# A helical minibinder against a helix-turn-helix transcriptional regulator

The target, a helix-turn-helix transcriptional regulator from the Terrabacteria group: MRPAVLALLAEEPRHGYQLMQEIRRRTNDEWRPSPGSIYPILQQLEDEGLVRTAEEGGRRVAHLTEAGREHVAGREEEFAALWESPARDQEPAADRFAALYQQIGELAGAAAQVAHTGSEAQCAEARKILREARRRLYALLADDDSEE

The starting minibinder, 94 residues long: SPYAGLTPAERIEWKQYQWMQHLIKEMVDREFARLAAPLEARHAKAGGAEKEALEQQLYALSDKMGEGFQALLRRLAEELDYRRAMLRSFFGDQ

The predicted pose of the binder on its target:
Amino acid sequence: MRPAVLALLAEEPRHGYQLMQEIRRRTNDEWRPSPGSIYPILQQLEDEGLVRTAEEGGRRVAHLTEAGREHVAGREEEFAALWESPARDQEPAADRFAALYQQIGELAGAAAQVAHTGSEAQCAEARKILREARRRLYALLADDDSEE
Amino acid sequence: SPYAGLTPAERIEWKQYQWMQHLIKEMVDREFARLAAPLEARHAKAGGAEKEALEQQLYALSDKMGEGFQALLRRLAEELDYRRAMLRSFFGDQ
């Protein structure tokens, strides 16, 4: 998705909503980006000095900087190929851990319910359960140093 | 490696921050979809000044959700850090 944002901003300045709509249009809705995807990319590009945002007519419009134009220069063929076979809207690290994070969310919900409606004894047992889970997860990290 | 040089506690904190980002992203995107759908439906049928007004509403909604997402992430990270600092202050290192 980052290359798609850069390619569209190389054509003209655009608002974040316009970026979402244009990606949908060019990919026949195969990509349907969201504010949770687009705005972090814009912020990352701004932090890198490749994009700046300006208020124009009551809208926040993103522009490539000079550094941004240099970054995309000579990549026109790569960008043209983007629309012919668009990448899936997945973040590799987040997607790889998505199932794990879903389980963490469910566990946090259960713990919160015990905290708000449970007895003192139930809360103490819940803390014990969570500490044991933490210790076992630490053990996994200490024994397994796999990286990509 | 994202784990290089981090203690086990620091690795957990880093993973908790990523988890919060994911959950908040899902919440923001769901809320955006819910609020944007009726505006987009009306926008598709509208013309002239009404269409332009709906576009302004969609731009504003998109900015509010996207910028609000990042602001909410910062606030939750700050609150989590405060709770951990209070626990360390009262009970010592675990």

The site centred on two helical stretches of the target, one carrying Tyr17, Gln18 and Met20, the other Pro35, Gly36, Tyr39 and Pro40. Loop residues His15 and Ser34 and strand residues Arg59 and Arg60 bordered them. Two binder helices lay across this surface, and the first also reached target Ile104 and Tyr138. All structures and binding outcomes here were predicted by computation, and none was measured. Each variant made one replacement in the parent, meaning the best design up to that point.

## The strand arginines and the edges of the site

With Gln56Asp, in the binder's second helix, predicted binding came out about equal to the parent's. The glutamine had only grazed target Gly57 and Arg59, whereas the aspartate formed a salt bridge to Arg59, as did binder Glu55. Exposed ion pairs often barely repay the cost of shedding water, which may have applied here. The parent stood.

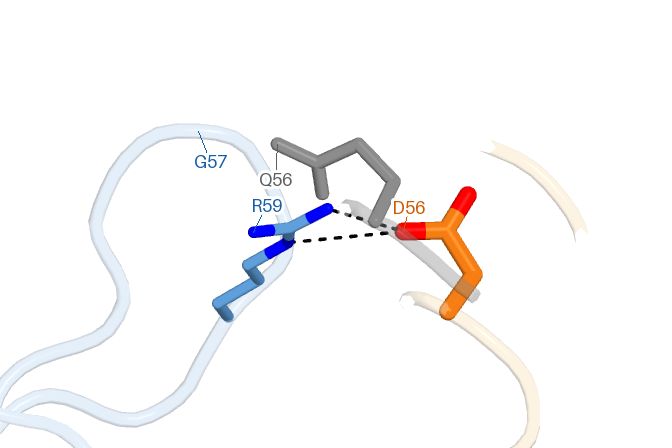
Binder Gln56Asp, with the old side chain in gray, the new one in orange and target Gly57 and Arg59 in blue. Only one of the repeated predictions is pictured each time, with dashes for its possible hydrogen bonds; the text follows the consensus of the predictions, so the two can differ.

Ile12Arg, in the first helix, left an equally good binder in the prediction and was not kept. The isoleucine had rested against target Tyr138, and the arginine found no lasting partner, suggesting that this hydrophobic contact contributed little.

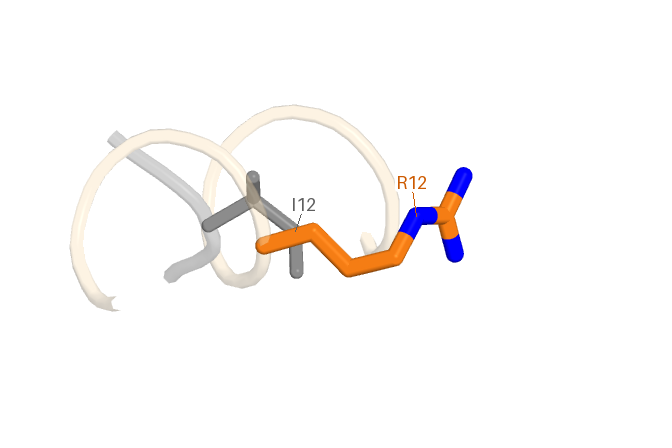
Binder Ile12Arg, with the old binder overlaid on the new pose and no target residue near enough to draw.

Modelled binding after Met65Val, in the second helix, was on par with the parent's, and the methionine stayed. Both side chains lay against target Pro35, so the shorter one apparently sufficed. Binder His22 also gained a contact with target Tyr101, without evident benefit.

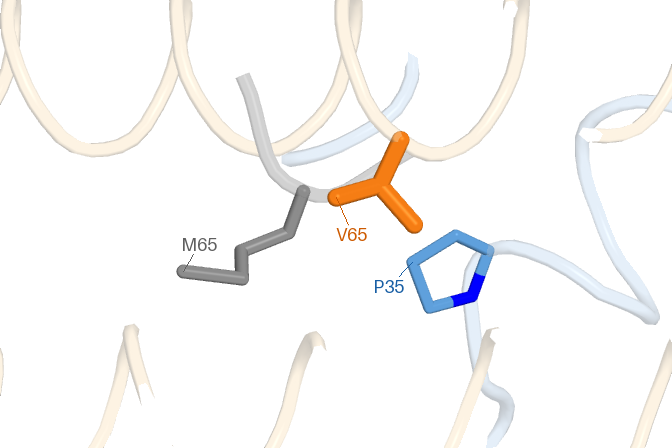
Binder Met65Val beside target Pro35.

The Glu67Leu variant, also in the second helix, was predicted to bind more tightly and became the parent. The glutamate had formed a salt bridge with target Arg60; the leucine nestled against both Arg60 and Tyr39. An arginine offers a hydrocarbon stem as well as a charge, and covering nonpolar surface here was probably worth more than the ion pair.

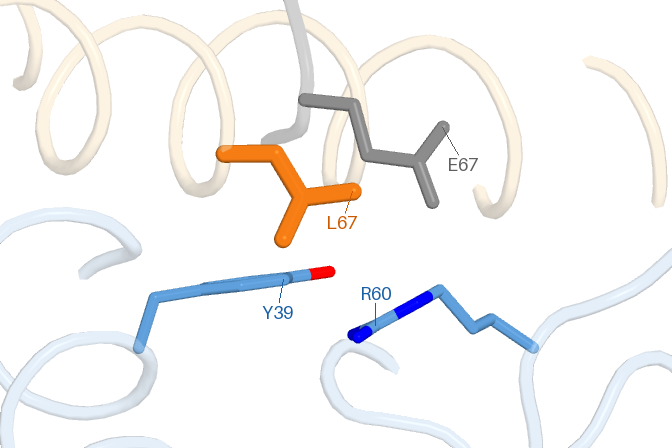
Binder Glu67Leu with target Tyr39 and Arg60.

## The first helix and the target's C-terminal half

With Lys15Arg, computed binding was about the same as for the parent, now carrying Leu67, and the lysine was retained. It had made a salt bridge to target Asp145, while the arginine, despite its like charge, held no stable contact. That bridge seemed dispensable.

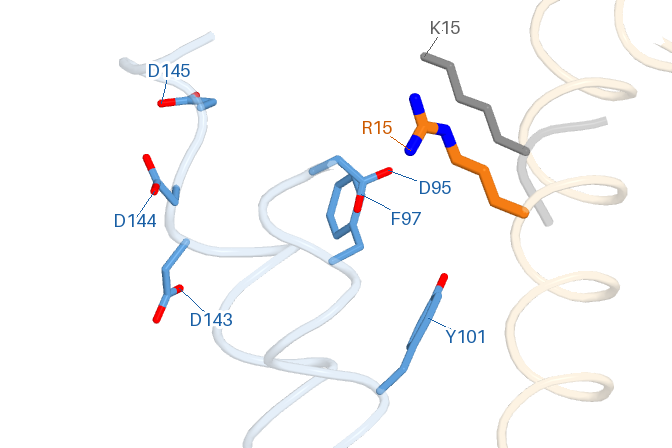
Binder Lys15Arg with nearby target residues, including Phe97, Tyr101 and Asp145.

Gln16Ile left predicted affinity roughly where it was and was not carried forward. The glutamine had just brushed target Tyr138 and Leu141, and the isoleucine engaged neither. Nearby, binder Trp19 gained target Tyr101, while binder His22 and Leu23 lost target Phe97 and Tyr101, respectively. This stretch appeared able to trade partners at little cost.

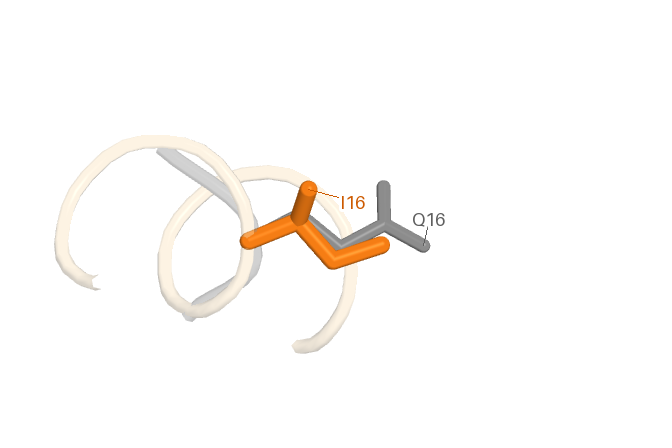
Binder Gln16Ile, with the old binder superposed on the new pose and no target residue within drawing range.

Binding after Arg30His was computed to match the parent's, so nothing changed hands. The arginine had leaned on target Tyr101, and the histidine made no persistent contact. The pose shifted, and binder Leu23 also came away from Tyr101, so neither contact with that ring looked essential.

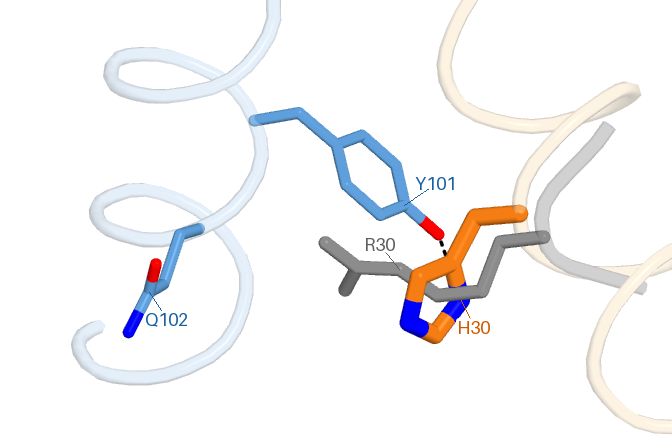
Binder Arg30His near target Tyr101 and Gln102.

The Leu23Met variant was expected to bind about as well as the parent and was set aside. The leucine had touched target Tyr101, while the longer, more flexible methionine reached Ile104, plausibly an even exchange of hydrophobic contacts.

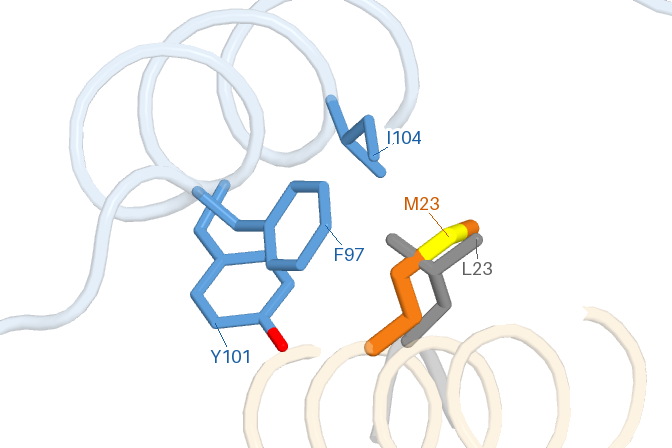
Binder Leu23Met with target Phe97, Tyr101 and Ile104.

With Arg30Leu, predicted binding again came out level, and the parent was unchanged. The side chain moved from target Tyr101 to Glu106. Binder Met27 picked up target Ala108, but binder Ile12, His22 and Leu23 each lost a contact. Since arginine, histidine and leucine all served, position 30 seemed to demand no particular chemistry.

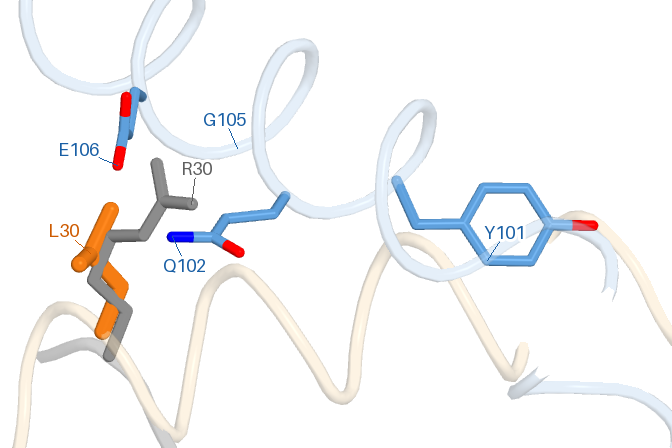
Binder Arg30Leu with target Tyr101, Gln102, Gly105 and Glu106.

## The second helix and the loop beyond it

Gln56Asn gave an equally good binder by prediction and was not adopted. The asparagine hydrogen-bonded to target Arg59, where the glutamine had merely skimmed Gly57, Gly58 and Arg59. As with aspartate, a more definite polar contact at this position brought no apparent gain.

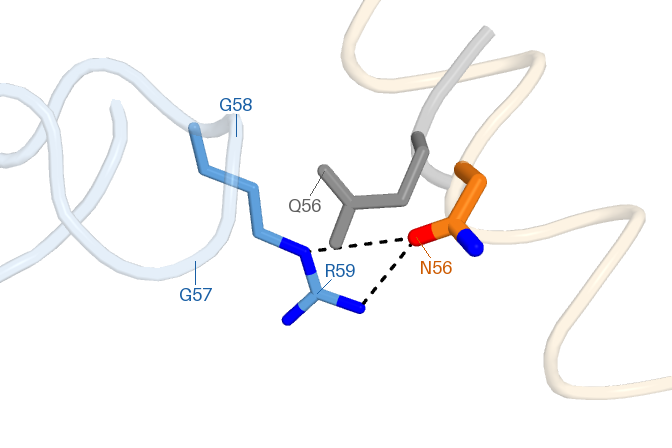
Binder Gln56Asn beside target Gly57, Gly58 and Arg59.

Modelled binding after Glu79Asp, in a binder loop, was better than the parent's, and this variant took its place. Neither acid held a contact with the target. Elsewhere, binder Phe91 settled against target Tyr138 and made a backbone hydrogen bond to it, while binder Met65 lost target Pro35. The shorter side chain may have repositioned the binder's C-terminal segment, but its own contacts did not explain the result.

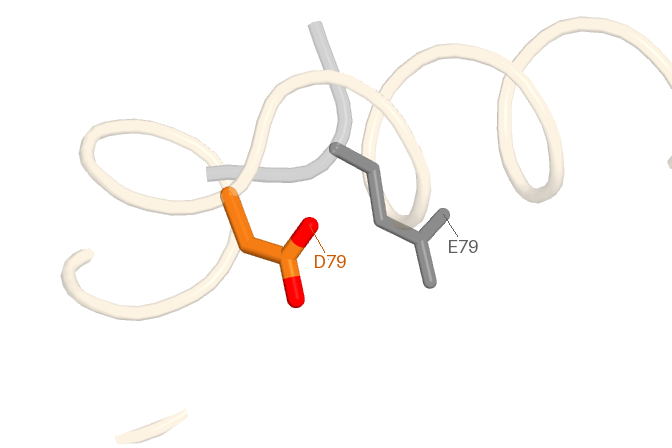
Binder Glu79Asp, with the old binder overlaid on the new pose and no target residue close enough to show.

The Gln70Val variant, back in the second helix, was predicted to be the tighter binder and became the parent, keeping Leu67 and Asp79. The glutamine had lain against target Pro40 and Gln43; the valine kept both and added Tyr39. Binder Arg74 also formed a salt bridge with target Asp47. A compact nonpolar group probably suited the tyrosine and proline rings better than an amide, though the new bridge may have contributed.

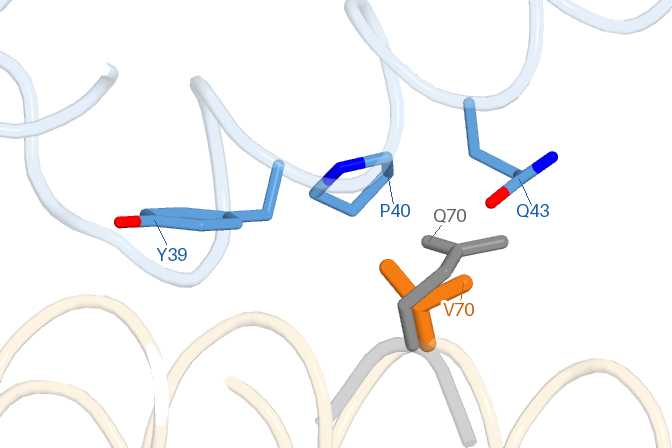
Binder Gln70Val with target Tyr39, Pro40 and Gln43.

With Gly66Asn, one helical turn earlier, computed binding came out far weaker than the parent's, and the glycine stayed. It had sat just within reach of target Pro35 and Tyr39. The asparagine pressed against both, but packing was lost between binder Phe32 and target Met20, and between binder Ser62 and target Tyr39. Most likely the absence of a side chain had let the helix approach closely, and the asparagine acted as a wedge.

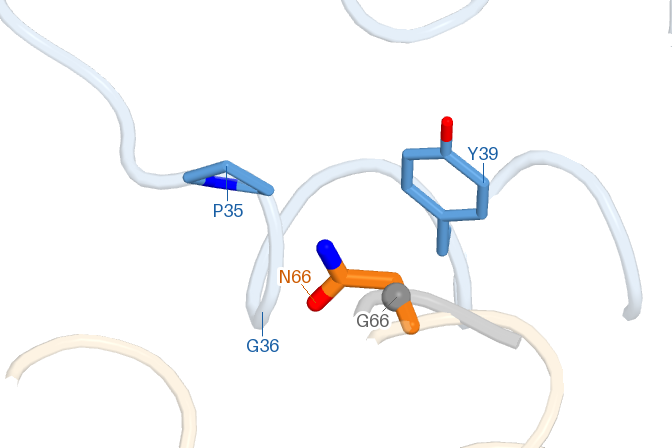
Binder Gly66Asn with target Pro35, Gly36 and Tyr39.

Tyr59Phe left predicted binding essentially unchanged, and the tyrosine was retained. The phenylalanine kept the ring's contacts with target His15, Tyr17, Gln18 and Arg59 but gave up hydrogen bonds to Gln18 and Arg59. The hydroxyl therefore seemed to add little to whatever the ring provided.

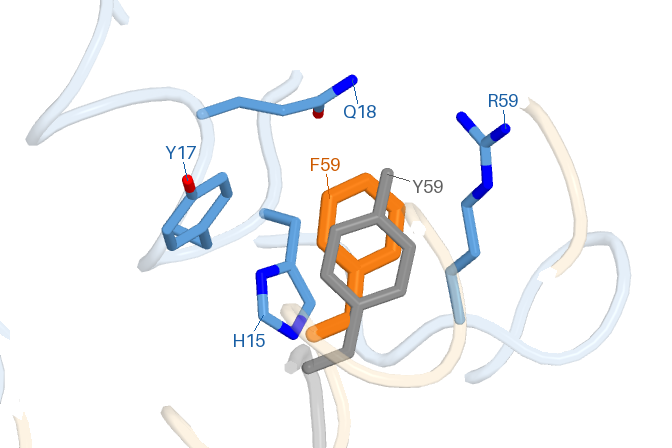
Binder Tyr59Phe among target His15, Tyr17, Gln18 and Arg59.

## The aromatic residues of the first helix

Binding after Trp19Ala was predicted to be worse than the parent's, and the replacement was dropped. The tryptophan had rested on target Phe97, whereas the alanine reached nothing consistently. Binder His22 lost target Tyr101, and although binder Met27 and Arg30 moved onto that ring, they apparently could not make up for the large indole surface.

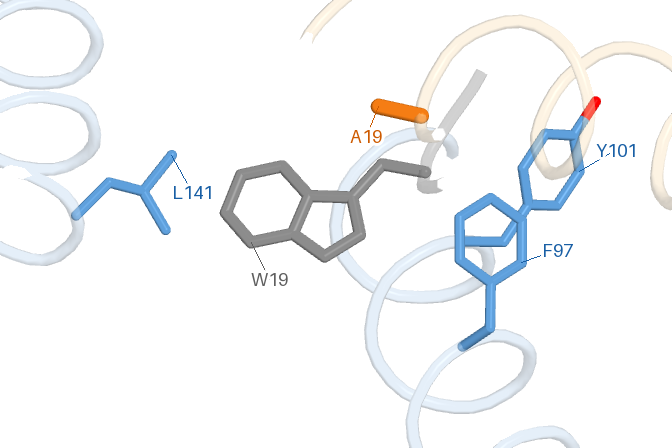
Binder Trp19Ala with target Phe97, Tyr101 and Leu141.

The Phe32Ile variant was expected to bind more loosely and was also dropped. The phenylalanine had spanned target Tyr17, Met20 and Pro35, linking the site's two helical stretches, while the isoleucine touched only Pro35. Hydrophobicity alone seemed insufficient without the ring's reach and shape.

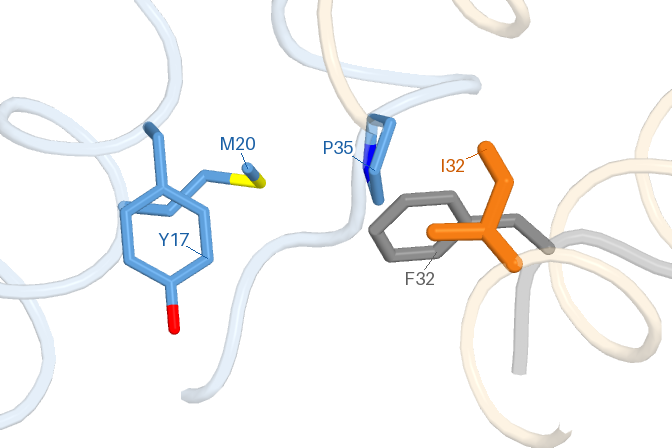
Binder Phe32Ile with target Tyr17, Met20 and Pro35.

## The interface as a whole

The best design carried Glu67Leu, Gln70Val and Glu79Asp, and its predicted binding was far better than that of the start.

Its sequence was: SPYAGLTPAERIEWKQYQWMQHLIKEMVDREFARLAAPLEARHAKAGGAEKEALEQQLYALSDKMGLGFVALLRRLAEDLDYRRAMLRSFFGDQ

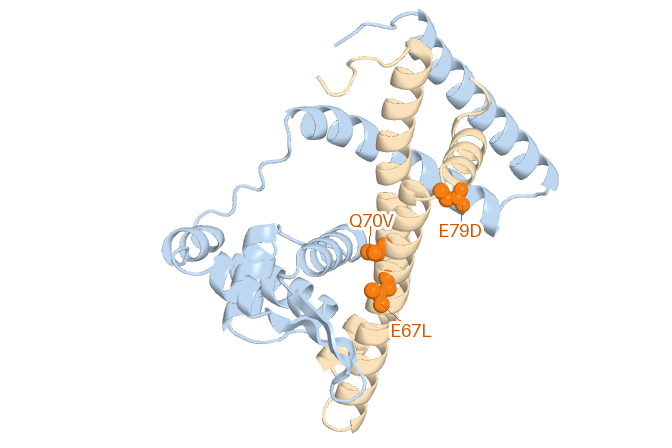
The final complex, with the target in pale blue, the binder in pale orange and the side chains from Glu67Leu, Gln70Val and Glu79Asp as orange spheres.

The predictions favored a close, nonpolar fit around target Pro35, Tyr39 and Pro40, with leucine at binder position 67, valine at 70 and glycine at 66. They also favored large aromatics at binder positions 32, between target Tyr17, Met20 and Pro35, and 19, against target Phe97. Either tyrosine or phenylalanine served at binder position 59, and aspartate was preferred at 79, perhaps indirectly. Binder Asp29, Glu40, Ser62 and Asp63 supplied hydrogen bonds in both the starting and final models, but were never varied, so their worth remained untested.

Extra polar contacts from binder position 56 earned no predicted gain, nor did the replacements at 12, 15, 16, 23, 30 and 65. What the predictions argued against was trimming the aromatics at 19 and 32 and, above all, crowding position 66 with a side chain such as asparagine.